The starting design is a nanobody set against the ferredoxin subunit of a naphthalene 1,2-dioxygenase system from Paracoccaceae. All structures and binding effects here are computed, and only experiments could confirm them.

Target sequence: MTGTTTGTWVTAVSVAELDDGDAMRFDHEGRCVAVYNAGGTFYASAGICSHEHAFMSEGYLDGHIIECPLHQALFDIRTGANLSPPATKSLQTYPTRVENGQVMVLLG

Starting nanobody: QVQLVESGGGLVQAGGSLRLSCAASGFTFDIRITHWYRQAPGKEREWVAAIFASGGRTHYADSVKGRFTISRDNAKNTVYLQMNSLKPEDTAVYYCNVLAEDPDDNFEPYWGQGTQVTVSA

Co-folded model of the target and the binder:
Amino acid sequence: MTGTTTGTWVTAVSVAELDDGDAMRFDHEGRCVAVYNAGGTFYASAGICSHEHAFMSEGYLDGHIIECPLHQALFDIRTGANLSPPATKSLQTYPTRVENGQVMVLLG
Amino acid sequence: QVQLVESGGGLVQAGGSLRLSCAASGFTFDIRITHWYRQAPGKEREWVAAIFASGGRTHYADSVKGRFTISRDNAKNTVYLQMNSLKPEDTAVYYCNVLAEDPDDNFEPYWGQGTQVTVSA
Repeated sequence: MTGTTTGTWVTAVSVAELDDGDAMRFDHEGRCVAVYNAGGTFYASAGICSHEHAFMSEGYLDGHIIECPLHQALFDIRTGANLSPPATKSLQTYPTRVENGQVMVLLG
Repeated sequence: QVQLVESGGGLVQAGGSLRLSCAASGFTFDIRITHWYRQAPGKEREWVAAIFASGGRTHYADSVKGRFTISRDNAKNTVYLQMNSLKPEDTAVYYCNVLAEDPDDNFEPYWGQGTQVTVSA
């Protein structure tokens, strides 16, 4: 399911509900997704930290850096890259777009 | 042009203190995170501490928590690692790593050349 270039655009959260510098949890068909607002641009990732069982939406967002709330794992919300070298695990990300005041996420 | 210069290493007796510096110059992108890493002979490089440029959030490896303090002087574009209560196990080459953010691209990592810290029993 994850990692394909095809999928379905799903309505995740309202733009009005997600302020700059914040993240929100979105659940779709048993998948936990985090949606971020960084400077008015929206991003999405897997909602569970790749290293621990923690919700990324409860973490600290600083620009494009999301910090896992339980541990010090740091990720780039644009790419999922782990920013604590030499770490190798990345965070799954998903395309986003805004339509009619709603943040859409591409899930496949 | 881009330079990271570590300094402040040296030989110190156990229980002593050292202050390492990582001075950054020539960066055209925003520095977002500075890390300290260390590598002892025959061991893998290990993460020690991190500081965010904004807000001053800091993080530490368990092995140094309570003994080491990372800080930043924005006027000098320099990050410090204050190392207190040093132990022989802290002997290593210490490296700074700077993550600079391009607004349209990924983070760009830059490494210093390292500074030697030797703690004698």

Numbering runs sequentially along each chain, with no antibody scheme. Residues named from 60 through 85 are the target's, and all others are the nanobody's.

All three binding loops reach the target. From CDR1 and CDR2, R32 and R57 form salt bridges with the target's D62 and E67, while I33 and F52 cover its hydrophobic I65 and L74. From CDR3, L99 and F107 rest on target L83, and E101 pairs with R78. Framework residues Y37 and W47 meet P85 and Q72. Each new design is built from the best so far, the incumbent, and compared with it.

What does D102N+P109N do in CDR3, where neither original residue has a steady hold on the target? Predicted affinity increases, and this design becomes the incumbent. N109 settles against target P85, while N102 still finds no partner. Elsewhere, F52 gains contact with E67 and S54 loses a hydrogen bond to D62. The new contact at 109 is a plausible cause, though the two changes are not separated.

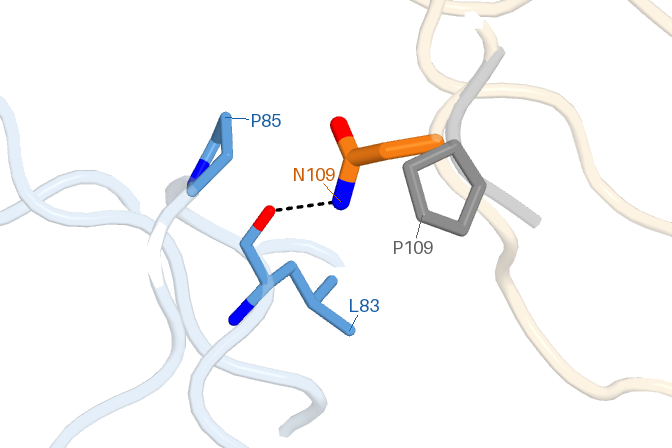
P109N near target L83 and P85, with the old binder laid onto the new pose; in close-ups the old side chain is gray, the new one orange and target residues blue. Here and below, any dashes link polar atoms that lie close in one sampled model; the text goes by what most predictions agree on, which may be fewer bonds.

H59 in CDR2 hydrogen-bonds to target E67 and lies against both E67 and Q72, so how does H59L fare? Predicted affinity is about the same, and the incumbent stays. Leucine keeps both neighbors but cannot make the hydrogen bond, and F52 loses touch with E67. That bond seems dispensable, at least when a similarly sized side chain fills the space.

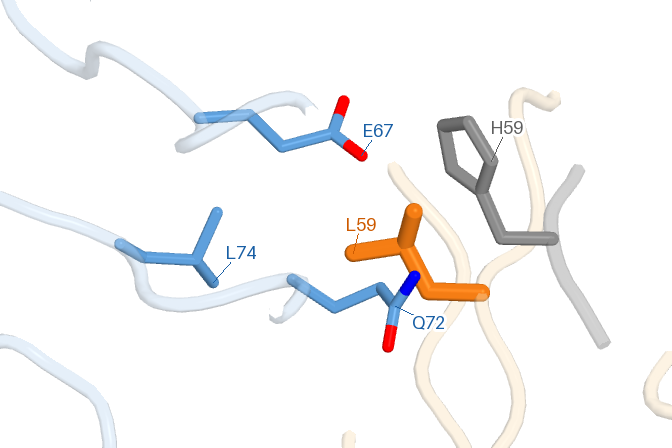
H59L with target E67, Q72 and L74.

What happens with R32S+N97A? R32 holds target D62 by a salt bridge and a backbone hydrogen bond and also leans on I65, while N97 in CDR3 only grazes P85. Predicted affinity decreases sharply. The design has no reliable placement on the target, so its contacts cannot be read. Serine lacks arginine's reach and charge, making R32S the likelier cause, although N97A may contribute.

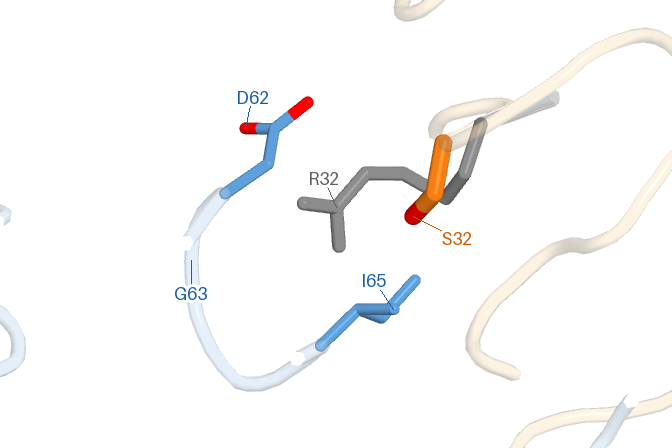
R32S with target D62, G63 and I65.

How about R32E+I33V+S54Q+F107G? Besides R32 on target D62, this involves I33 on I65 and L74, S54 at the fringe of Y60 and D62, and F107 on I65, D76 and L83. The result is a large decrease in predicted affinity, again without a trustworthy pose. Glutamate would put a negative charge beside D62, and glycine removes an entire aromatic ring from the interface. Either could be costly, but no single change can be blamed.

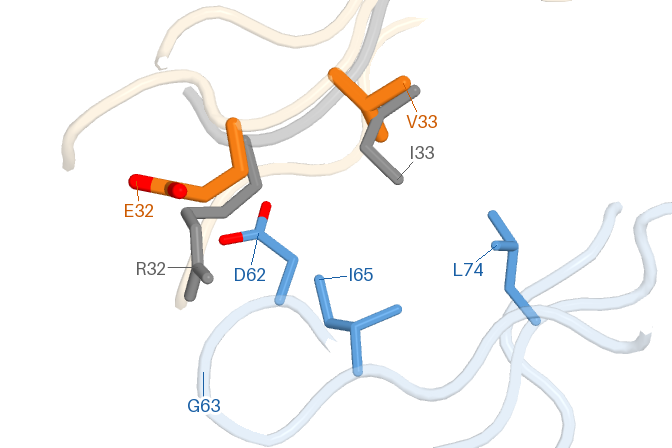
R32E+I33V laid onto the earlier design's pose, with target D62, G63, I65 and L74.

Where does R57H+D105T+F107L+N109Y lead? In the incumbent, R57 lies on target Y60 and pairs with E67, the backbone of D105 hydrogen-bonds to R78, F107 covers I65, D76 and L83, and N109 meets P85. Predicted affinity decreases. H57 stays on Y60 but offers E67 only a hydrogen bond, while T105 and L107 keep their predecessors' partners. Y109 shifts to L83, touching it and bonding to its backbone, and framework W111 loses its contact with P85. The lost salt bridge and thinner cover over P85 may both matter.

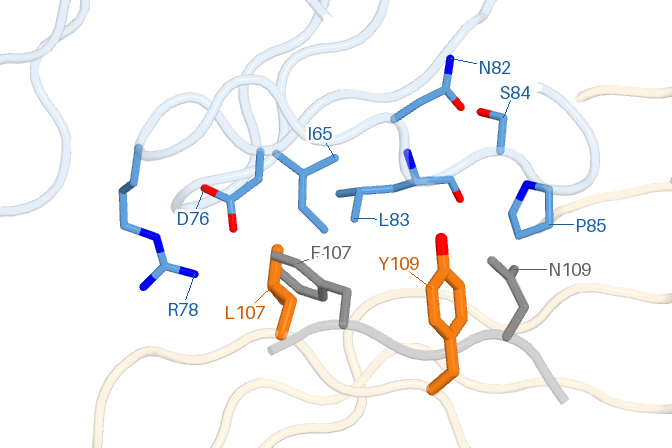
F107L+N109Y with target I65, D76, R78, N82, L83, S84 and P85.

F52 now rests on target Y60, D62 and E67, so what comes of F52W? Predicted affinity increases, giving a new incumbent. Tryptophan keeps those neighbors, extends to I65 and L74, and hydrogen-bonds to E67. This lone change earns the credit. The larger ring probably suits a broad strand surface where hydrophobic and acidic side chains lie together.

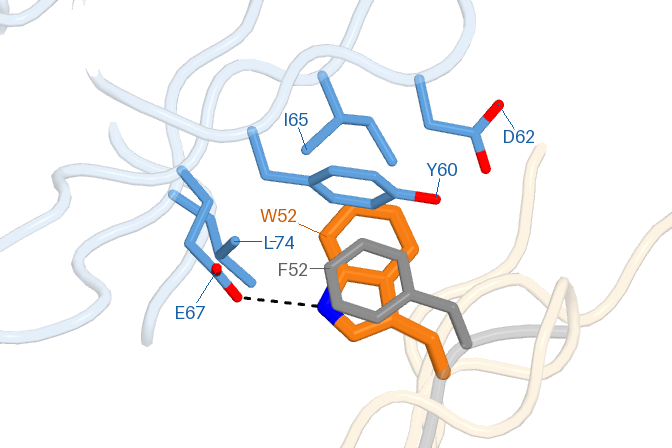
F52W with target Y60, D62, I65, E67 and L74.

What is the effect of D105G, at a residue that hydrogen-bonds to target R78 through its backbone? Predicted affinity holds steady, and the change is not kept. Glycine makes the same bond, which needs no side chain. The aspartate apparently adds little, despite the positive charge nearby.

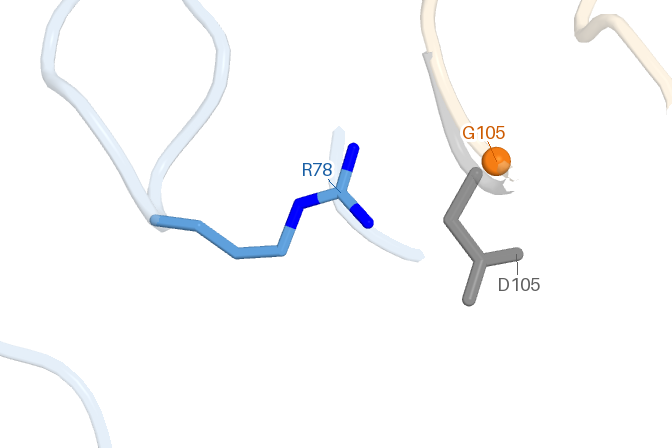
D105G with target R78.

And D30R+D105G, which combines that change beside target R78 with a charge reversal at a CDR1 position that has no regular partner? Again there is no real shift in predicted affinity, and the incumbent stands. G105 keeps the backbone bond, and R30 finds nothing to hold. Added positive charge seems to bring little when it reaches none of the target's acids.

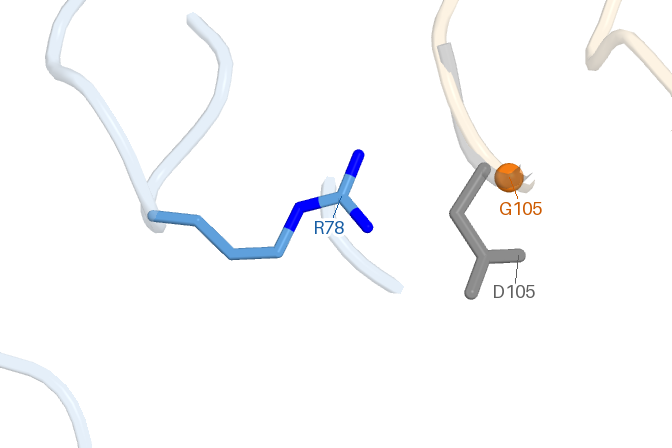
D105G with target R78.

What follows from E101G+N109R, given that E101 now only brushes target H64 and N109 sits against P85? Predicted affinity decreases steeply, and no dependable pose emerges. The modest old contacts do not explain so large a drop. Glycine might loosen CDR3, or arginine might fit poorly beside the target's L83 to P85 loop.

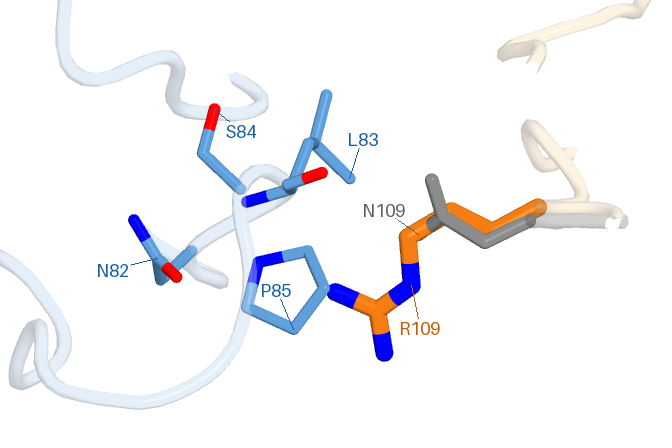
N109R with target N82, L83, S84 and P85.

Next, how does I33W+R57W compare, replacing the isoleucine on target L74 and the arginine that lies on Y60 and pairs with E67? A large decrease in predicted affinity follows, with the nanobody's position left uncertain. Tryptophan at 33 may crowd a surface already occupied by W52, and at 57 it cannot form a salt bridge. Their separate costs are unknown.

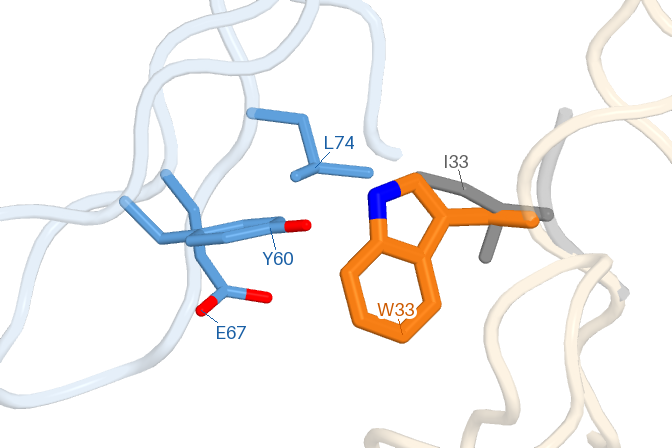
I33W laid onto the earlier design's pose, with target Y60, E67 and L74.

What about R57V+D105W, which alters the same arginine on target Y60 and E67, along with the residue whose backbone binds R78? Predicted affinity decreases. V57 still touches Y60, but the E67 salt bridge is gone, and H59 loses contact with Q72. W105 preserves the backbone bond. That points toward the missing arginine, though a cost from the bulky tryptophan cannot be excluded.

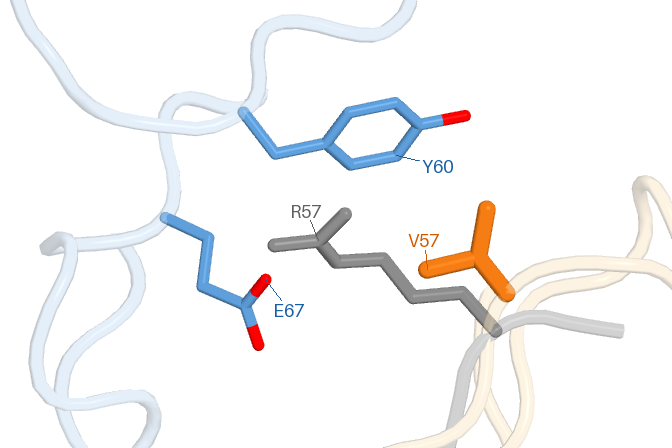
R57V with target Y60 and E67.

G55 in CDR2 has no lasting contact with the target, so what does G55N do? It leaves predicted affinity essentially unchanged and is set aside. N55 hydrogen-bonds to target Y60, and W47 regains contact with Q72. A hydrogen bond at the edge of an interface may do little more than replace one with water.

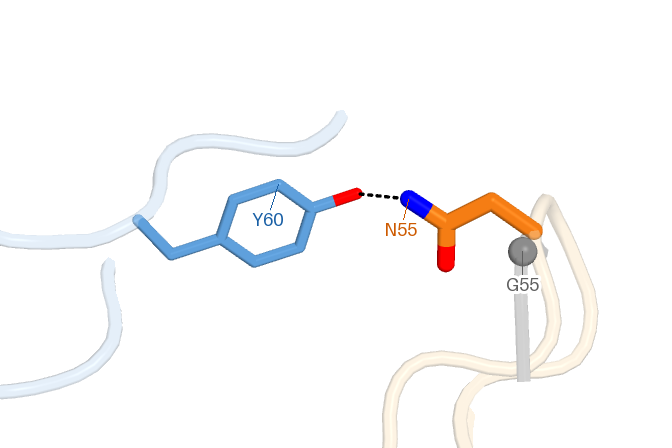
G55N with target Y60.

How does S54H+D105A perform, with S54 skimming target Y60 and D62, and D105 bonded to R78 by its backbone? Predicted affinity stays level, so the incumbent remains. Histidine engages Y60 and D62 as lightly as serine did, and alanine retains the bond to R78. Neither side chain appears to carry much of the interface.

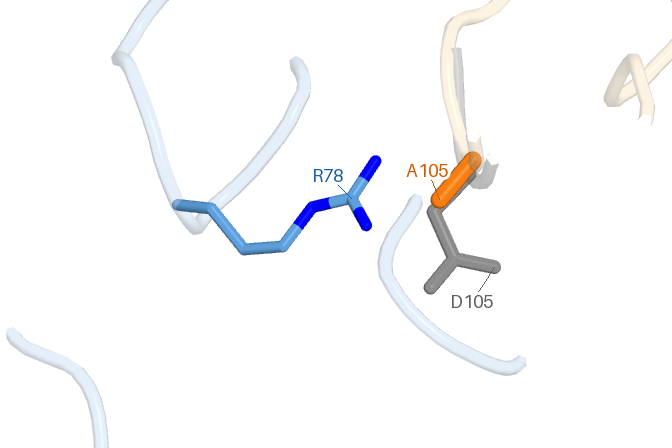
D105A with target R78.

What results from H59N+F107K? H59 bonds to target E67 and touches Q72, while F107 spreads across H64, I65, D76 and L83. Here predicted affinity decreases. N59 hardly reaches E67, although W47 picks up Q72. K107 still touches I65 and L83 and gains a salt bridge with D76, but it leaves H64 and brings its charge close to the positive R78. Repulsion and the missing ring may outweigh the new pairing, and the shorter residue at 59 could add to the loss.

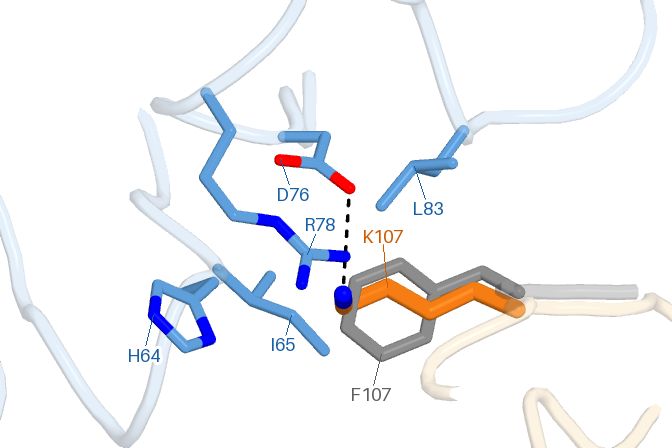
F107K with target H64, I65, D76, R78 and L83.

Of the residues replaced in F29S+G55N+P103A+D105G, only D105 steadily contacts the target, through its backbone at R78, so where does this design land? Predicted affinity increases, and all four changes pass into the new incumbent. N55 bonds to target Y60, G105 keeps R78, and W47 meets Q72, while S29 and A103 have no partners. W52 loses its hydrogen bond to E67, and H59 fits less closely against that residue. These contacts do not clearly explain the gain. G55N and D105G were each neutral alone, so the other changes, or the combination, may act through loop shape.

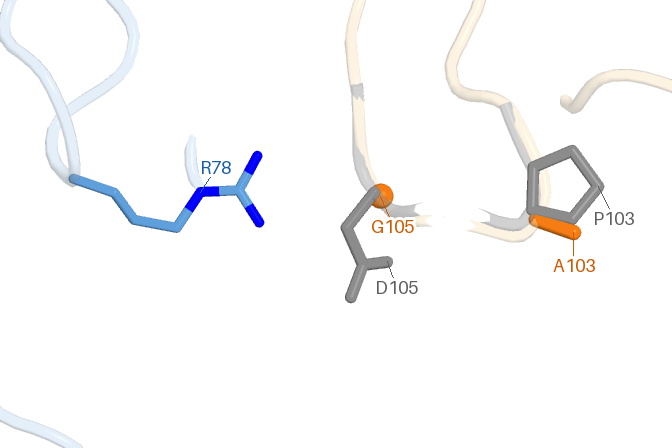
D105G+P103A with target R78.

What does I33V+N102D do, trimming the side chain on target L74 and restoring aspartate at a position with no partner? Predicted affinity is little changed, and neither change is kept. V33 still reaches L74, D102 stays unengaged, and F107 loses touch with H64. A small branched side chain seems sufficient at 33. The result also suggests, without proving it, that P109N mattered more than D102N earlier.

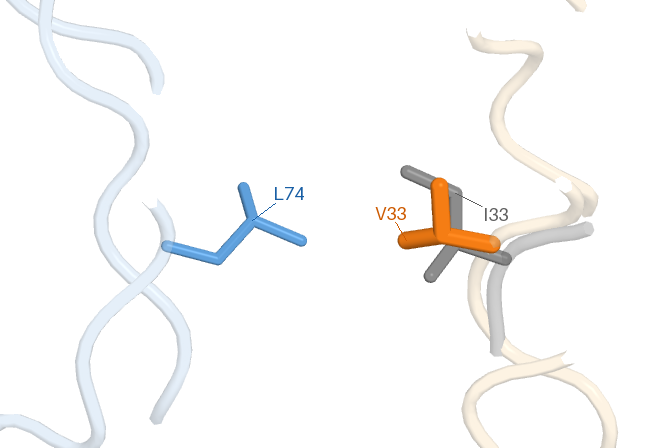
I33V with target L74.

How does W52N+S54K+N97W+N109L turn out? W52 spans target Y60, D62, I65, E67 and L74, and S54 now hydrogen-bonds to D62. N97 is just within reach of P85, while N109 touches P85 and bonds to the L83 backbone. Predicted affinity decreases by a wide margin. Yet new contacts abound: N52 hydrogen-bonds to D62 and E67, K54 pairs with D62, and W97 lies against L74, S84 and P85. These probably cannot make up for the lost ring at 52, the loss of R57's salt bridge to E67, and an L109 that scarcely meets L83.

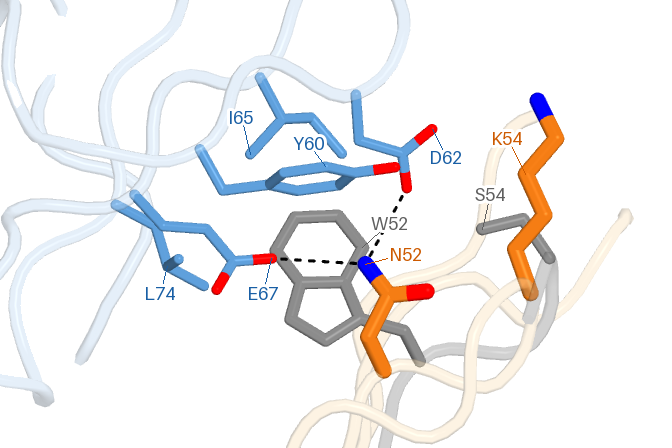
W52N+S54K with target Y60, D62, I65, E67 and L74.

The best design overall therefore carries F29S+F52W+G55N+D102N+P103A+D105G+P109N. Its predicted affinity is far higher than that of the start, and its modelled interface is moderately confident.

Final nanobody: QVQLVESGGGLVQAGGSLRLSCAASGFTSDIRITHWYRQAPGKEREWVAAIWASNGRTHYADSVKGRFTISRDNAKNTVYLQMNSLKPEDTAVYYCNVLAENADGNFENYWGQGTQVTVSA

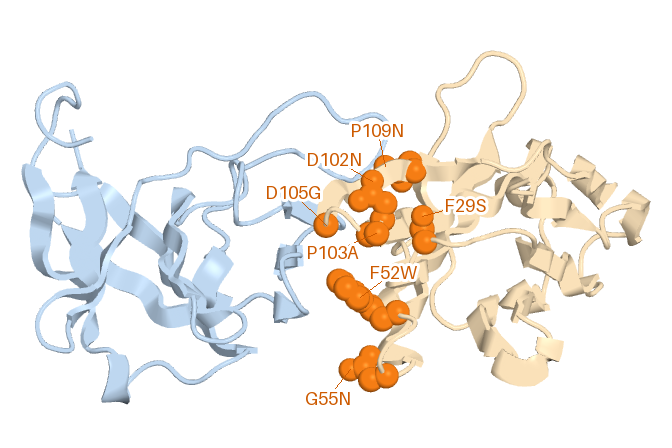
The whole final complex, with the target pale blue, the nanobody pale orange and side chains that differ from the start as orange spheres.

For this target, the predictions favor broad aromatic cover flanked by well-placed positive charges. The clearest case is tryptophan at nanobody position 52, across the target's strand residues Y60, D62, I65, E67 and L74. Arginines at 32 and 57 suit the acidic D62 and E67, and phenylalanine at 107 suits I65 and L83. Every design replacing R32, R57 or F107 loses predicted affinity, though always with other changes present. Isoleucine or valine fits at 33, and asparagine at 109 joins Y37 and W111 around target P85.

There is more freedom at 105, where the backbone makes the contact, and leucine can stand in for histidine at 59. The predictions argue, more tentatively, against bulk at 33, an acid facing target D62, a positive charge near target R78, and trading aromatic cover for extra polar contacts.